# Redesigning a minibinder against NAD(P)H dehydrogenase (quinone)

The target was a rosid NAD(P)H dehydrogenase (quinone), possibly a single domain of it.

Target sequence: MEAAVASKPVIKVAAICGSLRKASNNRGLIRTALELTKESIAGIQMEYIDISPLPMLDTDLEVDGKFPPAVEAFRQKILESDSILFASPEYNFSLTAPLKNALDWASRPPNVWADKAAAIVTSGKV

Starting binder: DDSNEKPPLPIPVELGDEPRLIRIYRNGNRVRITVDDDSVVYDLNDDSLTYDSDDFRIEISFDDNILRIVIYDKDDPDDYLEFTVILFFKKQ

In silico complex, binder last:
Amino acid sequence: MEAAVASKPVIKVAAICGSLRKASNNRGLIRTALELTKESIAGIQMEYIDISPLPMLDTDLEVDGKFPPAVEAFRQKILESDSILFASPEYNFSLTAPLKNALDWASRPPNVWADKAAAIVTSGKV
Amino acid sequence: DDSNEKPPLPIPVELGDEPRLIRIYRNGNRVRITVDDDSVVYDLNDDSLTYDSDDFRIEISFDDNILRIVIYDKDDPDDYLEFTVILFFKKQ
Repeated sequence: MEAAVASKPVIKVAAICGSLRKASNNRGLIRTALELTKESIAGIQMEYIDISPLPMLDTDLEVDGKFPPAVEAFRQKILESDSILFASPEYNFSLTAPLKNALDWASRPPNVWADKAAAIVTSGKV
Repeated sequence: DDSNEKPPLPIPVELGDEPRLIRIYRNGNRVRITVDDDSVVYDLNDDSLTYDSDDFRIEISFDDNILRIVIYDKDDPDDYLEFTVILFFKKQ
């Protein structure tokens, strides 16, 4: 009889691309991370989160204390994650408008970013 | 105290044509960064740090809640990865 052993925690990572362009280089970095997680690295569950459905931040869209459905879905995915991985354009750290919008929606009270680490990754050559 | 360490931010990447796993652990004001089996601890209250292992150079700095990490492959120092890490602190 196999002894019941508590599963090793799976680290849930929400992966967010800061560019809405389909062929963005930033999506390539995220794609690489997703592939490595599936093929080479155990204990990580990484999910790409599409921010394109999010409306532009407008507090008038909060009706009866509820966020728009796309915003609620996004916020729930962030809440369930342990950490966040962003891909940002090019070699300079810069928040794109879609990414800043996503950050602002998830920051609306209650703030679902709390107690999470997030990284923006780039690569380069000198 | 490693028992209070939050789950890491795992970042699977390629560097030097090899798959690597970078992990960023946080416990209070201490951040532990691992690159595969190499490990360095950085205190957020300290000045910037440069760490050298056999294979990598890791440059770490922290300002205004933004942790910057740059990792160079020592065999090809023109290739690098740069991470800008936003540390979301729990508000009181």

All structures and binding changes here were predicted by computation, and none was confirmed by measurement.

## The binder's C-terminal strand

The predicted affinity conferred by D78T+E82P+F89D exceeded that of the starting binder. Thr78 and Pro82 gave up backbone hydrogen bonds to target Val126 and Thr122, while Asp89 made one to Asp115, which Phe89 had only grazed. Binder Ile11 also settled against target Ala119. The strand's grip seemed to move toward its far end, though no single replacement could be credited. This design became the template, the best so far and the base for further replacements.

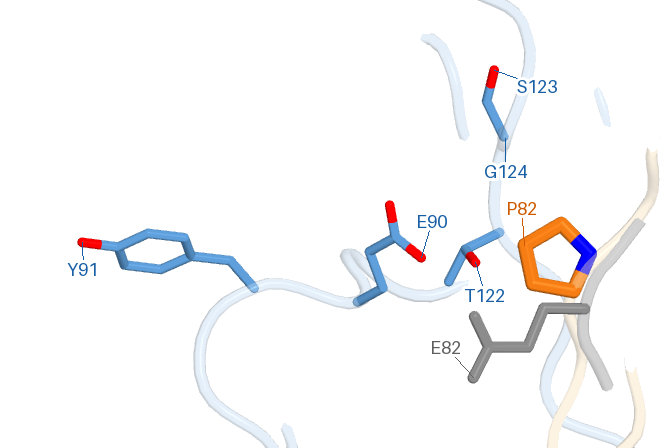
E82P near target Tyr91, Thr122 and Ser123, with the old side chain gray, the new one orange and target residues blue. In every panel, a dashed line is a polar contact in that particular model; only those that persist from model to model count as bonds in the text.

## The first strand and its partners

For L9F+V13F+D79L, the binding prediction was far weaker than the template's, and no reliable complex emerged. Binder Leu9 had rested against target Ser83, Ala117, Ala118 and Ala119, whereas binder Val13 and Asp79 had no stable contacts. That made the larger ring at position 9 the leading suspect.

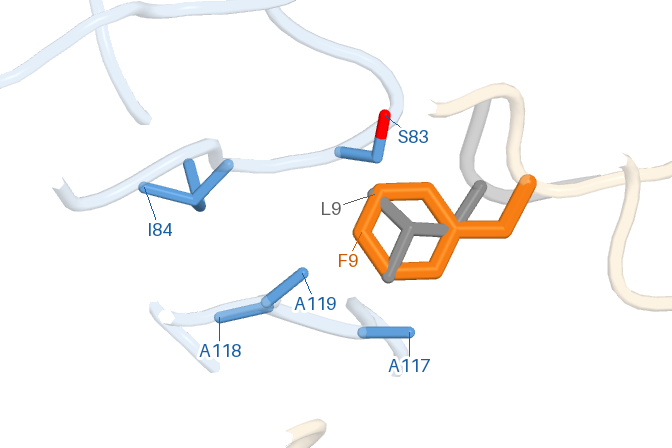
L9F beside target Ser83, Ile84 and Ala117 to Ala119.

Computationally, the binder carrying V13I+T84M+I86T bound much less favorably than the template, with no dependable placement. Binder Thr84 and Ile86 had made backbone hydrogen bonds to target Ile120 and Ala118, and Ile86 also leaned on Ile120. Methionine lacks the beta branching that favors strands, and threonine offers less hydrophobic surface than isoleucine. Either might have loosened the pairing, and V13I could not be excluded.

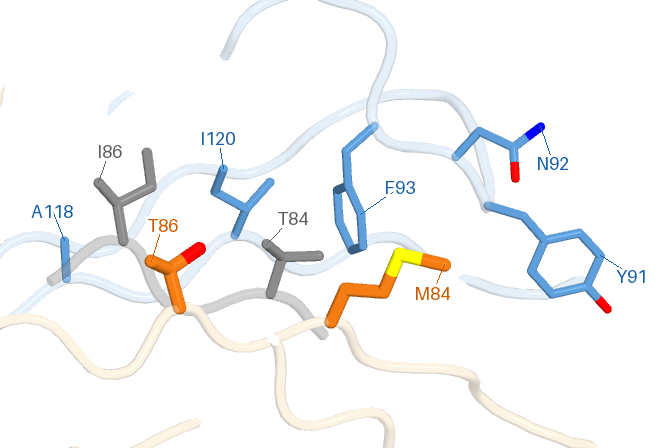
T84M+I86T with target Phe93, Ala118 and Ile120.

With L9F alone, the binder was expected to bind far worse than the template. The model could no longer place it convincingly, so this replacement was enough to disrupt the complex. Leucine's fit against target Ser83 and Ala117 to Ala119 probably depended on shape: phenylalanine is also hydrophobic, but its flat, rigid ring needs more room.

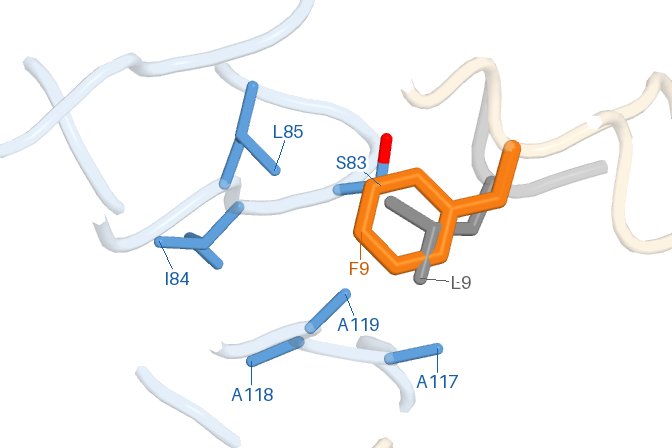
L9F among target Ser83 to Leu85 and Ala117 to Ala119.

The modelled affinity of L9F+I11A+P82Q trailed the template's by a wide margin, again without a trustworthy complex. Binder Ile11 had touched target Ala119, and Pro82 had just brushed Thr122. Shrinking a nearby side chain can make room for a bulky one, but alanine did not rescue Phe9 in this combination.

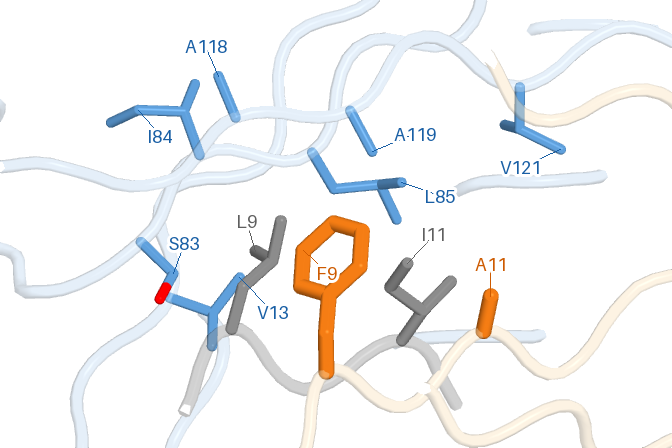
L9F+I11A near target Val13, Ser83, Ala119 and Val121.

For E5R+V13F+K91N, the prediction was weaker binding than the template's, and the binding mode was uncertain. Binder Glu5 and Val13 had no lasting target contacts, and Lys91 only skimmed Ala114, so the old contacts did not explain the loss. The template stayed as it was.

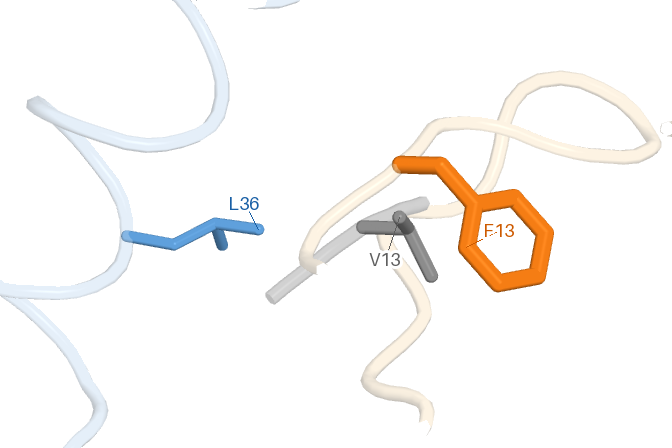
V13F shown with target Leu36.

## The loops around target Asp115

Computationally, the binder carrying K6H bound more favorably than the template. Lys6 had formed a salt bridge with target Asp115 and a hydrogen bond to its backbone. His6 instead lay against Asp115 and Lys116, while binder Pro7 met Asp82 and Pro8 gained a backbone hydrogen bond to Ser83. The compact ring may have seated the whole loop better, outweighing an exposed charge pair. K6H entered the template.

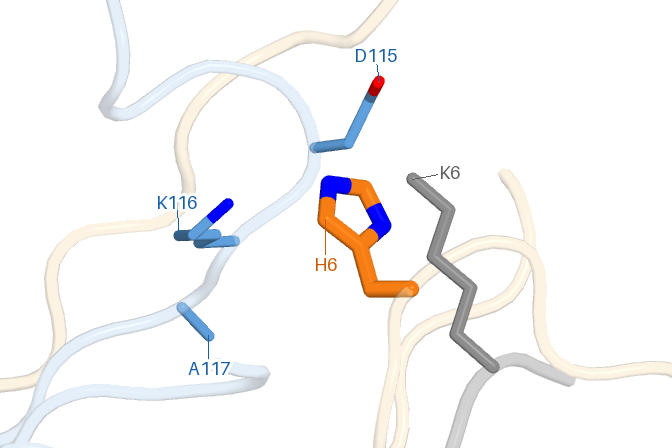
K6H next to target Asp115, Lys116 and Ala117.

With F88K in place, the binder was predicted to bind far worse than the template and had no well-defined position. Phe88 had nestled against target Trp113 and Lys116, with a backbone hydrogen bond to the latter. Lysine removed the aromatic surface and would have brought a positive charge close to another lysine.

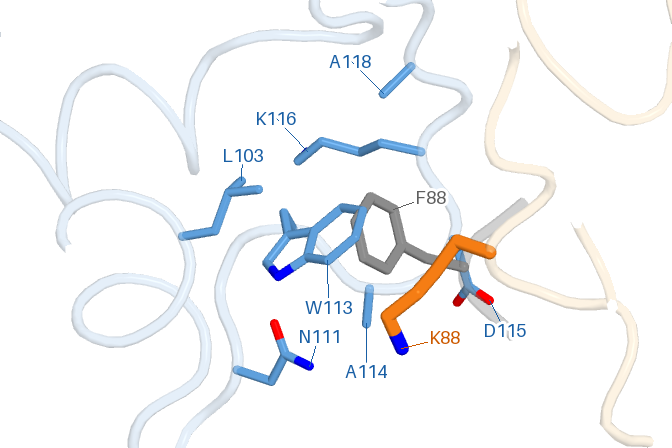
F88K near target Leu103, Trp113 and Lys116.

The computed affinity conferred by F88I also fell far short of the template's, with no credible complex. Isoleucine is uncharged and hydrophobic, so charge alone could not account for both results at position 88. The more likely common cause was loss of the ring's reach and broad face against target Trp113.

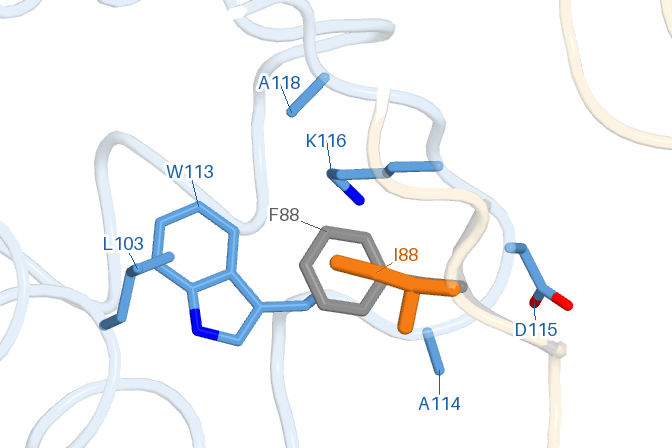
F88I, laid onto the earlier design's pose, near target Trp113, Lys116 and Ala118.

## The central strand and its flank

For V85I, binding was predicted to be much weaker than the template's. Binder Ile85 still contacted target Ala119, as Val85 had, so the contacts did not explain the drop. One possibility was that the extra carbon crowded a closely fitted spot between the paired strands.

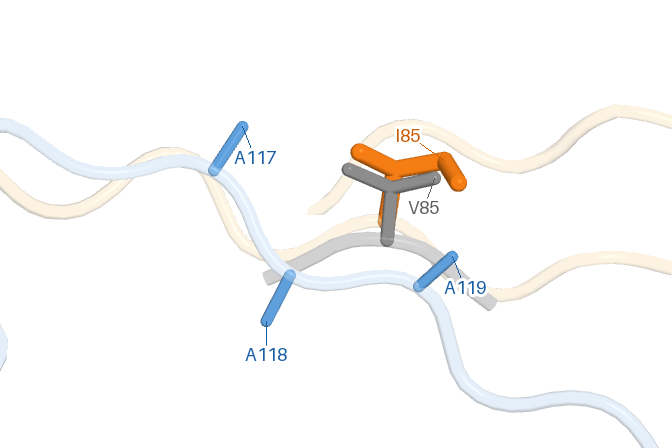
V85I opposite target Ala117, Ala118 and Ala119.

In the model, the binder carrying R68Y bound favorably compared with the template. Arg68, on the binder's seventh strand, had no consistent target contact, and Tyr68 only lightly touched Asn92. So small a contact hardly explained the gain, although tyrosine suits beta strands and may have steadied the binder's sheet. R68Y was carried forward.

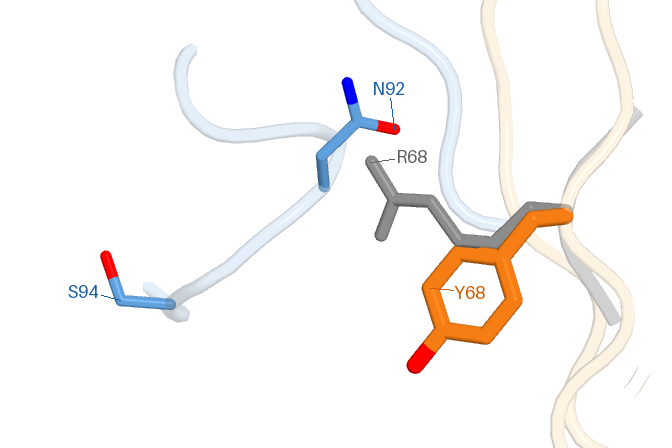
R68Y near target Asn92 and Ser94.

## The N-terminal segment and the interface edges

With P8K+L9F+Y80F, the binder was expected to bind far worse than the template, and its placement was unresolved. Binder Pro8 had rested on target Ile11 and hydrogen bonded to Ser83, while Tyr80 merely grazed Gly124. Losing proline's rigidity could have hurt, but L9F had already disrupted an earlier template by itself, leaving the other replacements impossible to judge.

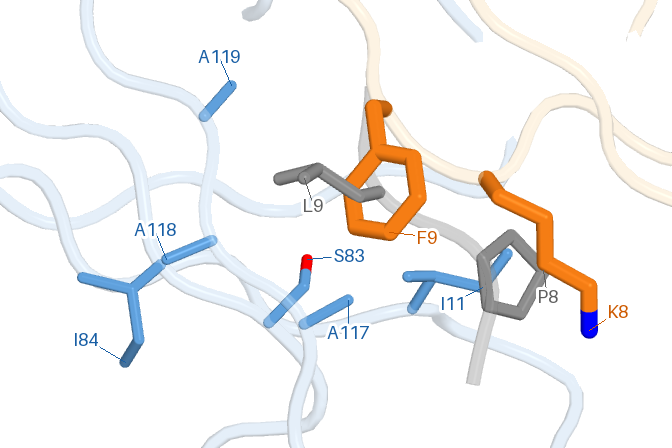
P8K+L9F with target Ile11, Ser83 and Ala117 to Ala119.

The predicted affinity of E5D+L9R+K90L lay far below the template's, with no reliable binding mode. Binder Glu5 had brushed target Asp115, and Lys90 had lain against it. Arginine put a long, charged side chain where Leu9 had fitted against serine and alanines. That would be consistent with a site intolerant of larger residues, though K90L also removed a positive charge beside Asp115.

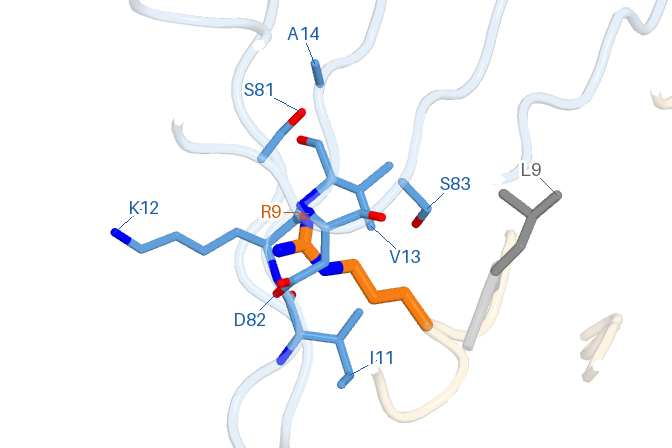
L9R, laid onto the earlier design's pose, near target Ile11, Val13, Asp82 and Ser83.

For P7L+Y80W+L81V, the prediction was a large loss against the template, and the binder shifted. Leu7 kept Pro7's contact with target Asp82 and added Asp115, Lys116 and Ala117, but Trp80 and Val81 lost their predecessors' faint contacts with Gly124 and Thr122. Binder Pro12 moved from target Leu36 to Leu29 and Leu85, Pro10 left Ile11, and His6 left Lys116. The new contacts apparently did not make up for the disturbed fit.

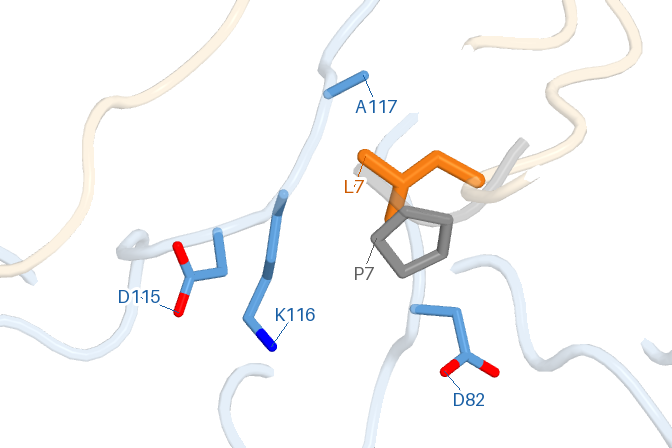
P7L beside target Asp82 and Asp115 to Ala117.

Computationally, the binder carrying H6Q+D79G+K91G bound far less favorably than the template. Gln6 only skimmed target Asp115, Gly79 lost a light touch on Lys125, and Gly91 lost both the contact with Ala114 and a hydrogen bond to Asp115. The Pro7 and Pro8 contacts gained with His6 disappeared, and a backbone bond to Asp115 passed from binder Asp89 to Phe88. This supported a seating role for histidine, although the flexible glycines may have contributed.

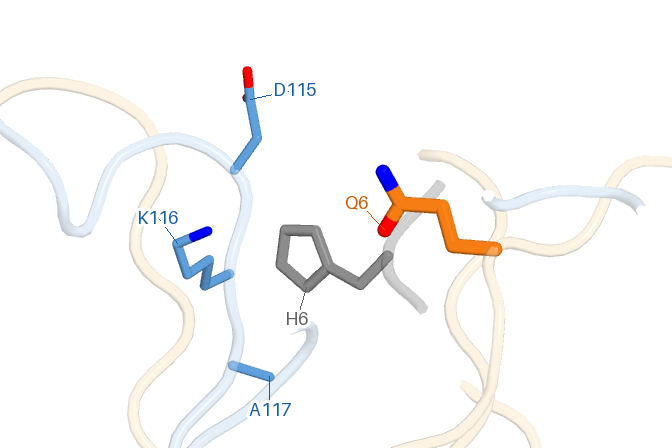
H6Q alongside target Asp115, Lys116 and Ala117.

With E5R+E14K+D79E in place, the binder was predicted to bind better than the template. Glu79 formed a salt bridge with target Lys125, which the shorter Asp79 had barely reached. Lys14 rested on target Thr32 as Glu14 had, and Arg5 still only grazed Asp115. The salt bridge was the most visible explanation, but it was not isolated, and all three replacements joined the template.

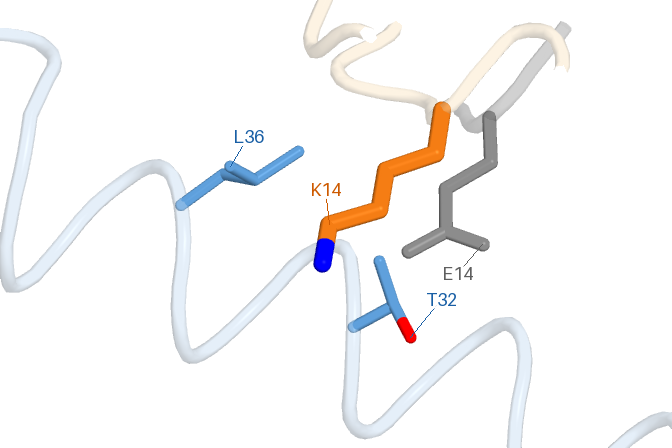
E14K near target Thr32 and Leu36.

The modelled affinity conferred by K91E roughly equalled the template's. Glu91 lay against target Ala114 just as Lys91 had, and binder Phe88 also picked up Ala114. Charge seemed to matter little here, perhaps because both side chains can make contact through their nonpolar stems. The replacement was not kept.

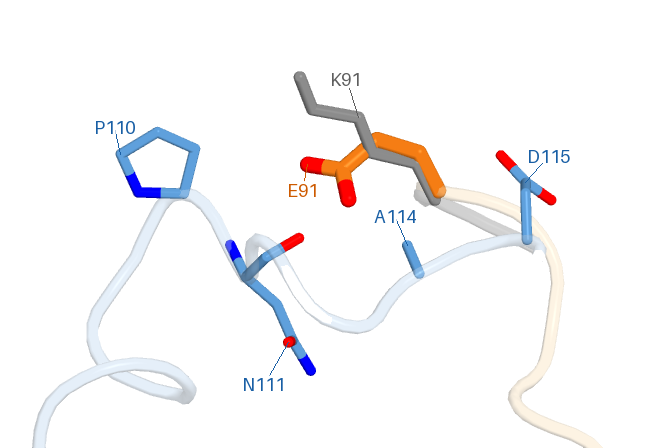
K91E near target Asn111, Ala114 and Asp115.

## The complete interface

The best design overall carried E5R+K6H+E14K+R68Y+D78T+D79E+E82P+F89D and was predicted to bind far better than the starting binder, with a confidently modelled interface.

Final binder: DDSNRHPPLPIPVKLGDEPRLIRIYRNGNRVRITVDDDSVVYDLNDDSLTYDSDDFRIEISFDDNILYIVIYDKDDPTEYLPFTVILFDKKQ

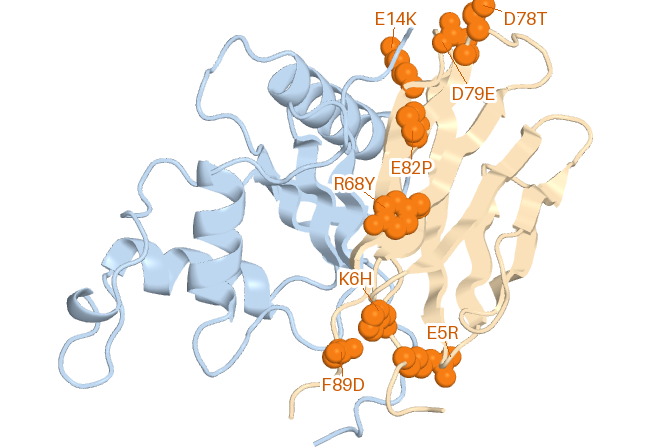
The final complex, with the target pale blue, the binder pale orange and side chains that differ from the start as orange spheres.

The predictions favored a binder that pairs a strand with target Ala118 to Ile120 and fits closely around it. Binder Thr84 and Ile86 supplied backbone hydrogen bonds, with valine preferred to isoleucine at position 85. Leucine suited position 9, against target Ser83 and Ala117 to Ala119, and position 88 appeared to need an aromatic ring against Trp113. Binder Pro10 and Pro12 covered hydrophobic target residues including Ile11, Val13, Leu36 and Met46, though neither proline was varied.

At the edges, the models favored histidine at binder position 6, beside target Asp115 and Lys116, and tyrosine at 68. Glutamate at 79, reaching target Lys125, was favored as part of a combination, and position 91 accepted either charge. The predictions argued against larger residues at 9 or 85, against lysine or isoleucine at 88 and, less certainly, against losing the prolines at 7 and 8 or placing glycines at 79 and 91.